# Fitting a minibinder to an FAD-binding domain

A proline sits in the turn between two strands of the target, an FAD-binding FR-type domain-containing protein. Beside it lie a hydrophobic patch and acidic side chains, which a helical, 94-residue minibinder approaches. All structures and binding effects described here are computed, not measured.

Target sequence: MYQIISKETLAPAIHEYEILAPKVAKKAKAGQFVILRVDENGERIPLTIADYNREAGTITIVFAEAGYSTKKLAKLNAGDAVQDFVGPLGVPSHVERFGKVVMVAGGVGVLRFSPSPGI

Starting binder: SYSPEDIFYIIALRKMRRNGKESFRIMDAFLDGRISADELMERLMSVPGDDPVSIERLIAFFRERLEDPSLSDEQREVLERFLDLAEEMEFFFQ

Structure prediction before any mutation:
Amino acid sequence: MYQIISKETLAPAIHEYEILAPKVAKKAKAGQFVILRVDENGERIPLTIADYNREAGTITIVFAEAGYSTKKLAKLNAGDAVQDFVGPLGVPSHVERFGKVVMVAGGVGVLRFSPSPGI
Amino acid sequence: SYSPEDIFYIIALRKMRRNGKESFRIMDAFLDGRISADELMERLMSVPGDDPVSIERLIAFFRERLEDPSLSDEQREVLERFLDLAEEMEFFFQ
Repeated sequence: MYQIISKETLAPAIHEYEILAPKVAKKAKAGQFVILRVDENGERIPLTIADYNREAGTITIVFAEAGYSTKKLAKLNAGDAVQDFVGPLGVPSHVERFGKVVMVAGGVGVLRFSPSPGI
Repeated sequence: SYSPEDIFYIIALRKMRRNGKESFRIMDAFLDGRISADELMERLMSVPGDDPVSIERLIAFFRERLEDPSLSDEQREVLERFLDLAEEMEFFFQ
């Protein structure tokens, strides 16, 4: 289980979660993503790592309410937890590379390919 | 409602608020044609959070740059989308 430390709504239907995941935060780099599952029966949601804090052991994600799984995720609050939070995944240090096609994100997608709802 | 691409702009805006000087330099590299739109977004998402700037300052920056008649259609579209989302964020948090 991975606890939501804070929740902030950045815009209508756009939310930012800070999630306690020390092992992920230790290795996270810019341009990577995580796979999140809300509960045992939930879909896997790929979400871009928007930020990380190695000292606090946290990962920041940003997502839109776009489909069933992201709307279910949006109903959680600080103190709630998600079932799975796997990562970091993807190519680290992609600033030196222009290969955004290697990024996978549900709701924060590959710029050349639109993500499907509920990925 | 937001497109999947709008999430990238919102993350980039969040990052820009945390490092205004570096973010403005990266944006100006794009506006000068030195880097692509893809490279712009990639670099903005990687800025360190050590020079915070207000959302109002970001809005002013975008508005000032949009006065340049020499911007390409792509440059103008990117700036307009940043401005549109930044203004929505400012309004939401009043």

Each variant changes the binder, beginning from the best design so far, and is compared with that design.

## Helix 1 and its neighbours

What does Arg14Asp+Asp38Glu do to binding?

Prediction: The pair is expected to hurt. Binder Arg14 originally forms salt bridges with target Glu16 and Asp51, while binder Asp38 only grazes target Lys100. The variant has no reliable placement, but an acid facing two acids plausibly turns attraction into repulsion.

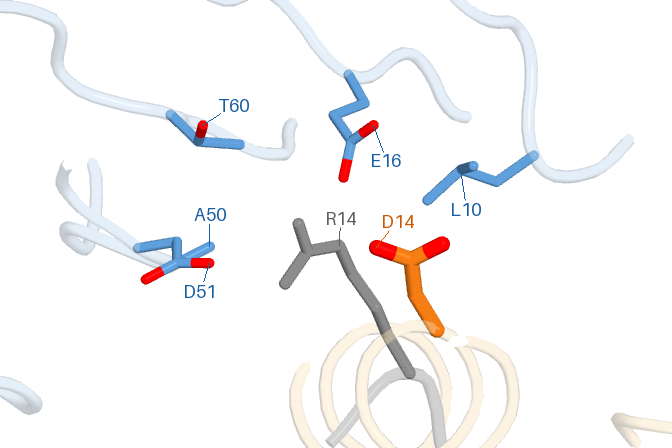
Arg14Asp near target Glu16 and Asp51, with the old side chain gray, the new one orange and target residues blue. In every panel, a dashed line is a polar contact in that particular model; some don't hold up in repeat predictions, and the text doesn't count them.

How does Pro4Ile+Glu39Trp+Phe92Leu fare?

Prediction: This combination is expected to hurt. Beforehand, binder Phe92 covers target Thr9, Ala11 and Pro12, whereas binder Pro4 brushes target Val108 and binder Glu39 has no steady partner. No dependable complex emerges, so the responsible change is unclear.

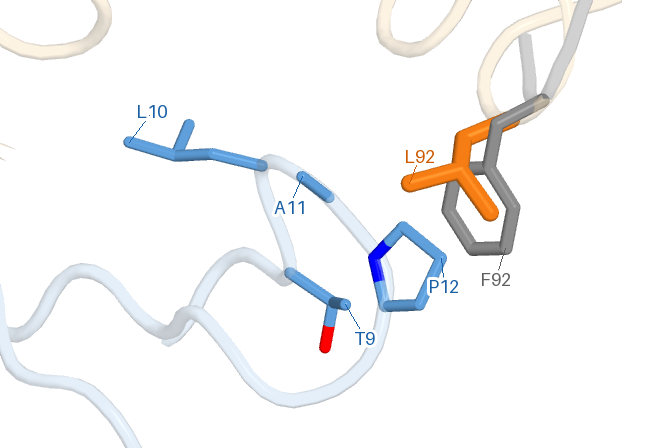
Phe92Leu beside target Thr9, Leu10, Ala11 and Pro12.

What follows from Glu5Val+Ile10Val+Glu88Leu?

Prediction: Binding is expected to stay about level. Binder Val5 gains target Phe113, binder Val10 keeps target Leu10 and Ile14, and binder Leu88 settles against target Ala11 and Pro12 as the binder shifts. The extra hydrophobic contact brings no net advantage, and the variant is set aside.

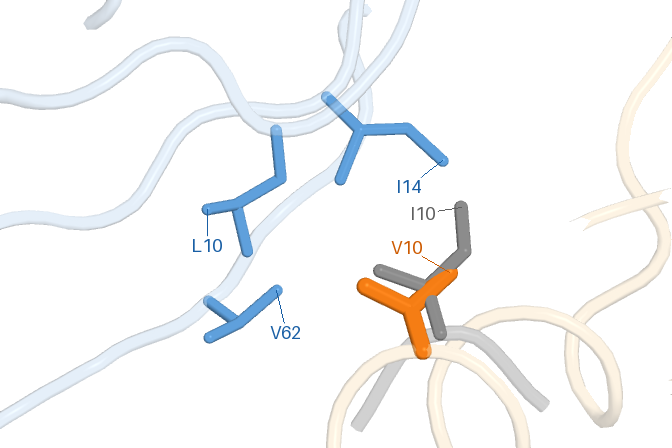
Ile10Val among target Leu10, Ile14 and Val62.

What is the effect of Pro4Ser?

Prediction: It is expected to make little difference. The binder moves and gives up its faint contact with target Val108, suggesting that this proline contributes little.

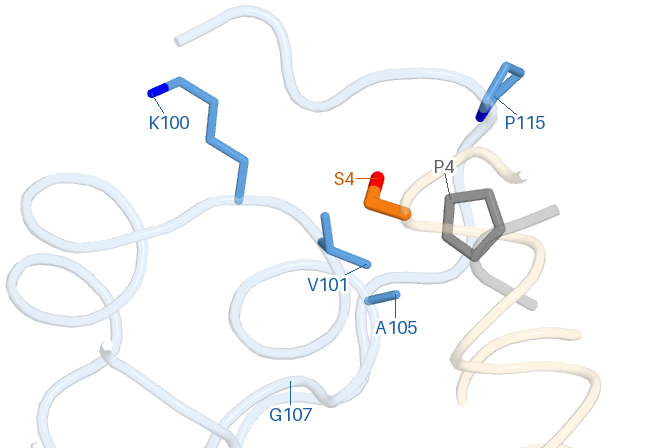
Pro4Ser with target Lys100, Val101, Ala105, Gly107 and Pro115.

What happens with Tyr2Phe+Pro4Thr+Phe92Met?

Prediction: Together these are expected to hurt. Binder Tyr2, which lies against target Ile14, loses its hydroxyl, the peripheral binder Pro4 becomes polar, and a flexible chain replaces the ring over target Pro12. Without a trustworthy placement, their effects cannot be separated.

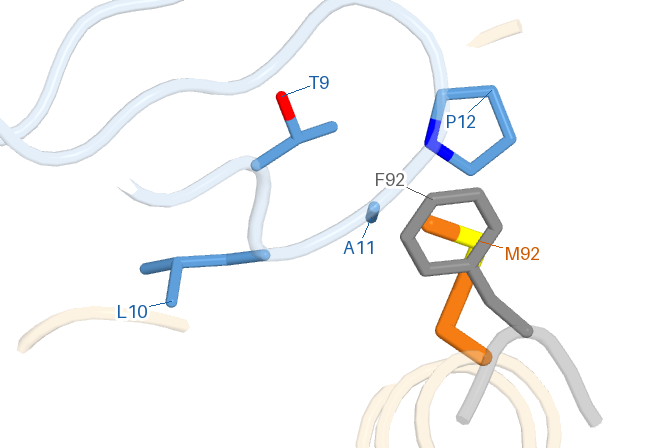
Phe92Met beside target Thr9 through Pro12.

## Helix 3 at the rim

How does Asp38Glu do alone?

Prediction: It is expected to be neutral. The binder shifts, and the marginal contact with target Lys100 disappears. This points to Arg14Asp as the likely cause of the earlier pair's loss.

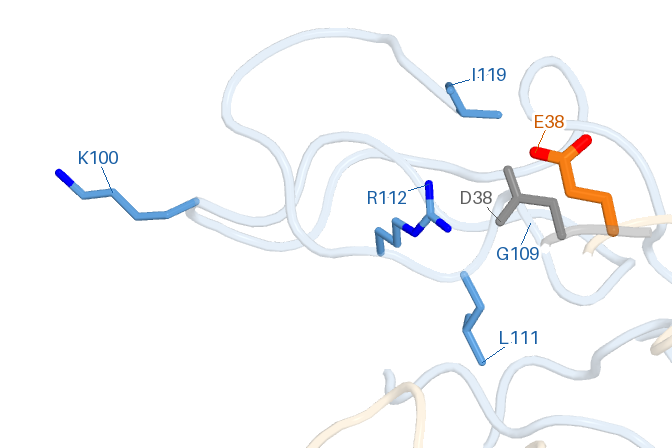
Asp38Glu with target Lys100, Leu111 and Arg112.

And Asp38Tyr?

Prediction: No appreciable effect is expected. In a shifted arrangement, the tyrosine rests on target Val95 and binder Phe8 picks up target Val110, yet these contacts seem to add little. The starting binder remains the best design so far.

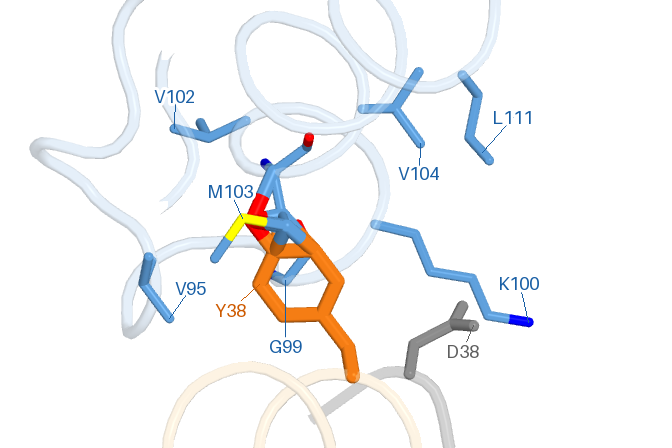
Asp38Tyr with target Val95, Lys100 and Val102.

## Around the hydrophobic patch

What does Ile10Val do by itself?

Prediction: It is expected to help, and it is carried forward. Valine meets the same target residues as isoleucine, Leu10 and Ile14, so the contacts alone do not explain the gain. The binder does shift, and one carbon fewer may let helix 1 seat more comfortably. Glu5Val+Glu88Leu apparently masks this benefit in the earlier variant.

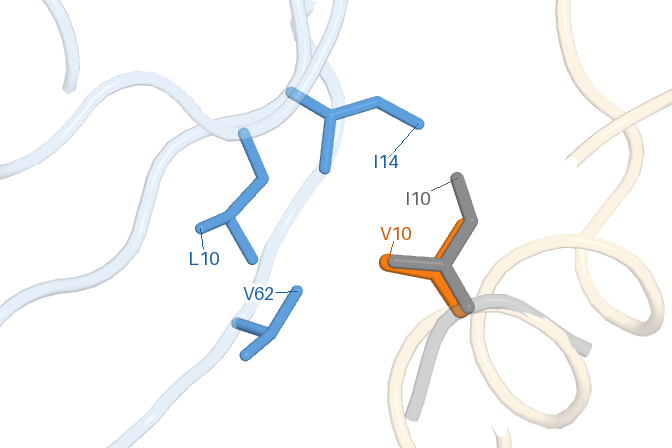
Ile10Val beside target Leu10, Ile14 and Val62.

How does Tyr9Val+Glu77Ile compare?

Prediction: Binding is expected to be much the same, and neither change is kept. Binder position 9 has no lasting contact either way, and position 77 loses only a glancing one with target Ile119. As the binder moves, its Arg14 trades a salt bridge with target Asp51 for one with target Glu8, perhaps an even exchange.

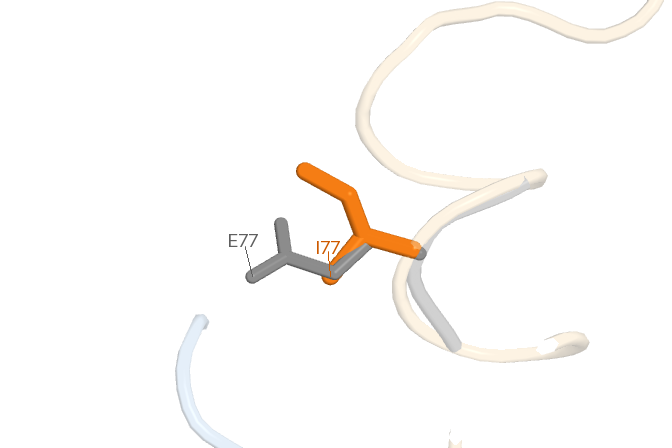
Glu77Ile, with the earlier binder overlaid on the new placement and no target residue near enough to draw.

What comes of Tyr2Glu+Ile11Val+Phe92Leu?

Prediction: The trio is expected to hurt. In the best design so far, binder Tyr2 hydrogen-bonds to the backbone of target Pro12 and leans on target Ile14. Binder Ile11 sits on target Ala50 and Val62, and binder Phe92 covers the proline turn. Disturbing all three may remove too much packing, though the new placement is too uncertain to tell.

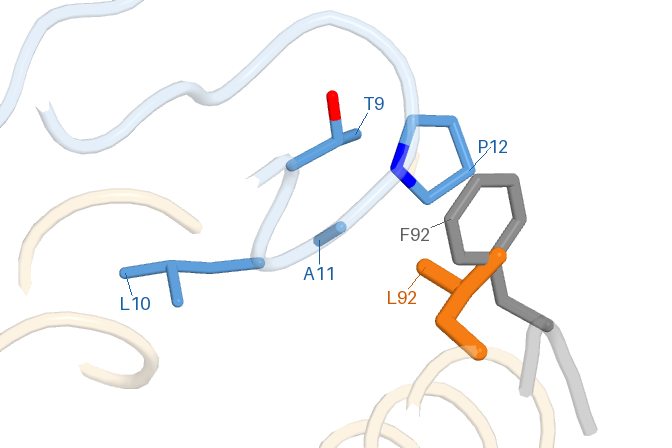
Phe92Leu near target Thr9, Ala11 and Pro12.

## Helix 5 and the proline turn

What is the effect of Phe92Val?

Prediction: This change is expected to help greatly, and it joins Ile10Val in the best design so far. Valine retains target Thr9, Ala11 and Pro12 and adds target Leu10. A short, branched side chain probably nestles closer to this strand than a ring can. Leucine and methionine appear here only alongside other changes, so their own effects remain unknown.

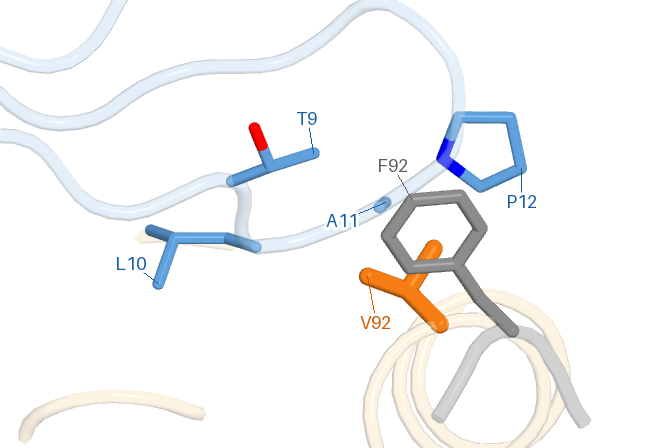
Phe92Val beside target Thr9, Leu10, Ala11 and Pro12.

What does Met89Tyr do?

Prediction: It is expected to hurt badly. Binder Met89 only skims target Leu10 and Ala11, yet with tyrosine no convincing complex forms. A rigid ring may not fit where a flexible chain does.

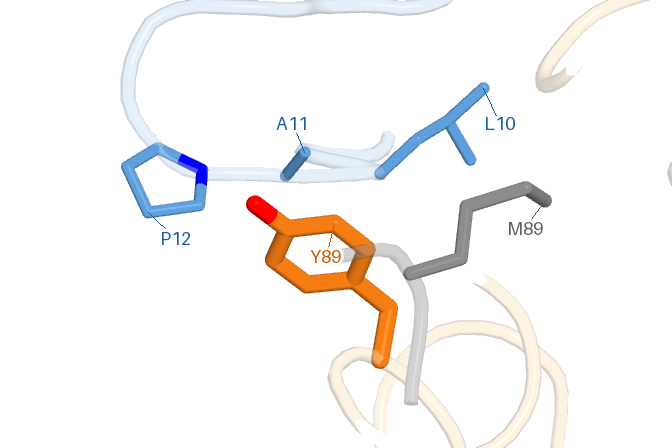
Met89Tyr near target Leu10, Ala11 and Pro12.

How does Phe8Gln+Glu88Asn+Met89Tyr fare?

Prediction: These are expected to hurt severely. Beforehand, binder Phe8 rests on target Thr48, Val101 and Val102, while binder Glu88 and Met89 lightly touch the region of the turn. The new contacts cannot be read reliably. Met89Tyr alone could account for the loss, so it says little about the other two changes.

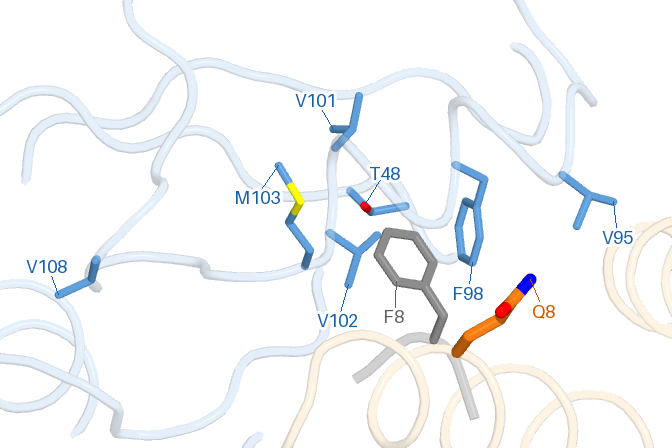
Phe8Gln with target Thr48, Val101 and Val102.

What results from Val47Leu+Phe93Leu?

Prediction: The pair is expected to help, and both changes are kept. Binder position 47, in a loop, has no steady target partner before or after. Binder position 93 leaves target Leu10 and just reaches target Glu8, while binder Lys15 loses its hydrogen bond to the backbone of target Ala50. These thinner contacts do not explain the gain, and neither change can be credited alone.

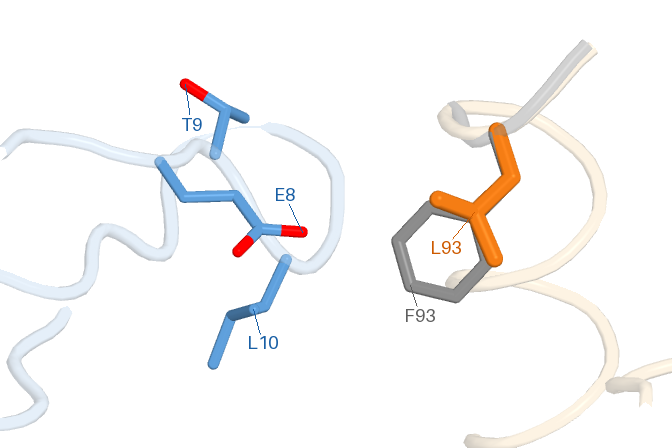
Phe93Leu beside target Glu8, Thr9 and Leu10.

## The flanks of helices 1 and 5

What happens with Phe8Met+Val10Tyr+Arg18Asn?

Prediction: This set is expected to hurt considerably. Before the changes, binder Phe8 lies on target Leu111, binder Val10 fits against target Leu10 and Ile14, and binder Arg18 grazes target Glu8, Glu16 and Asp51. The variant has no credible placement. Crowding by tyrosine would agree with valine's advantage over isoleucine, but that change is not isolated.

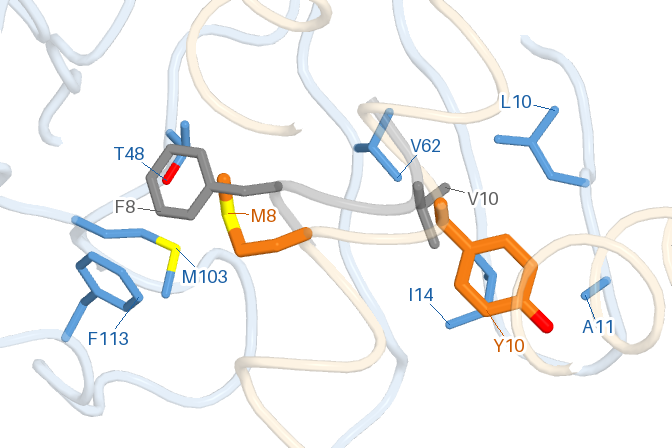
Phe8Met+Val10Tyr with target Leu10, Ile14, Thr48 and Val62.

What does Tyr9Ala do?

Prediction: It is expected to leave binding essentially unchanged, and it is not kept. Neither side chain holds a target contact, consistent with the earlier neutral variant containing Tyr9Val.

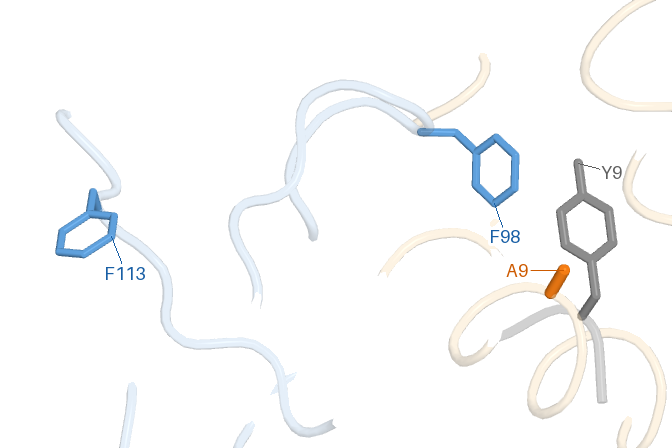
Tyr9Ala with target Phe98 and Phe113.

How does Phe8Asp+Phe82Met+Glu88Leu compare?

Prediction: The combination is expected to help, and all three changes are kept. Binder position 8 gives up target Leu111 for a light touch on target Thr48, while binder position 82 still has no steady partner. Binder Leu88 presses on target Pro12, which glutamate only brushes, and the shifted binder brings its Glu42 against target His94. Better cover of the proline may contribute, although Glu88Leu also occurs in a neutral variant and is never tried alone.

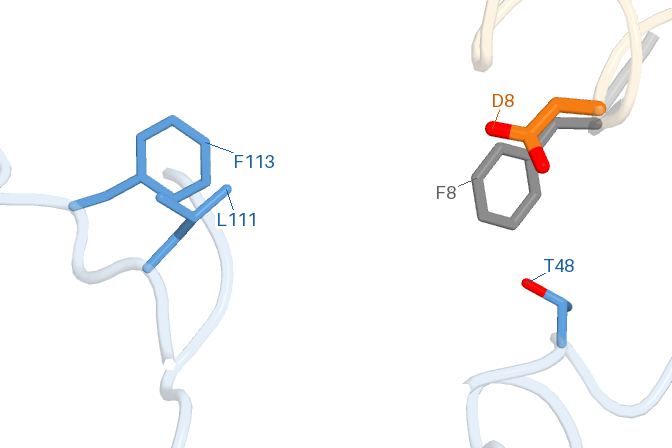
Phe8Asp with target Thr48, Leu111 and Phe113.

## The whole interface

The overall best design carries Phe8Asp+Ile10Val+Val47Leu+Phe82Met+Glu88Leu+Phe92Val+Phe93Leu. It is predicted to bind far better than the start, with a confidently modelled interface.

Final binder: SYSPEDIDYVIALRKMRRNGKESFRIMDAFLDGRISADELMERLMSLPGDDPVSIERLIAFFRERLEDPSLSDEQREVLERMLDLAELMEFVLQ

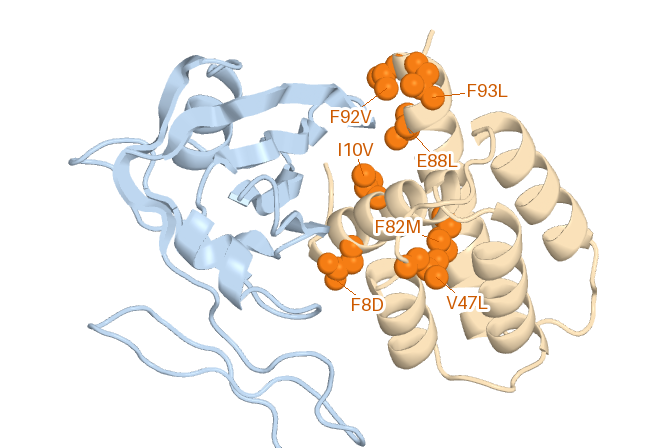
The final complex, with the target pale blue, the binder pale orange and side chains that differ from the start as orange spheres.

The predictions favor compact hydrophobic side chains on the target's strands and turn. The clearest cases are binder Val10 on target Leu10 and Ile14, and binder Val92 along target Thr9 through Pro12. Binder Ile7 and Ile11 extend this packing around target Val62, while binder Tyr2 and Leu88 cover target Pro12, the tyrosine also hydrogen-bonding to its backbone.

At the acidic edge, the predictions favor positive charge: binder Arg14 pairs with target Glu16 and Asp51, and binder Lys15 with target Asp51. Elsewhere, binder Glu42 hydrogen-bonds to target His94.

They disfavor tyrosine at binder position 89, probably an acid at 14 and, less certainly, a large ring at 10. The changes tried at binder positions 4, 9 and 38 offer no predicted gain.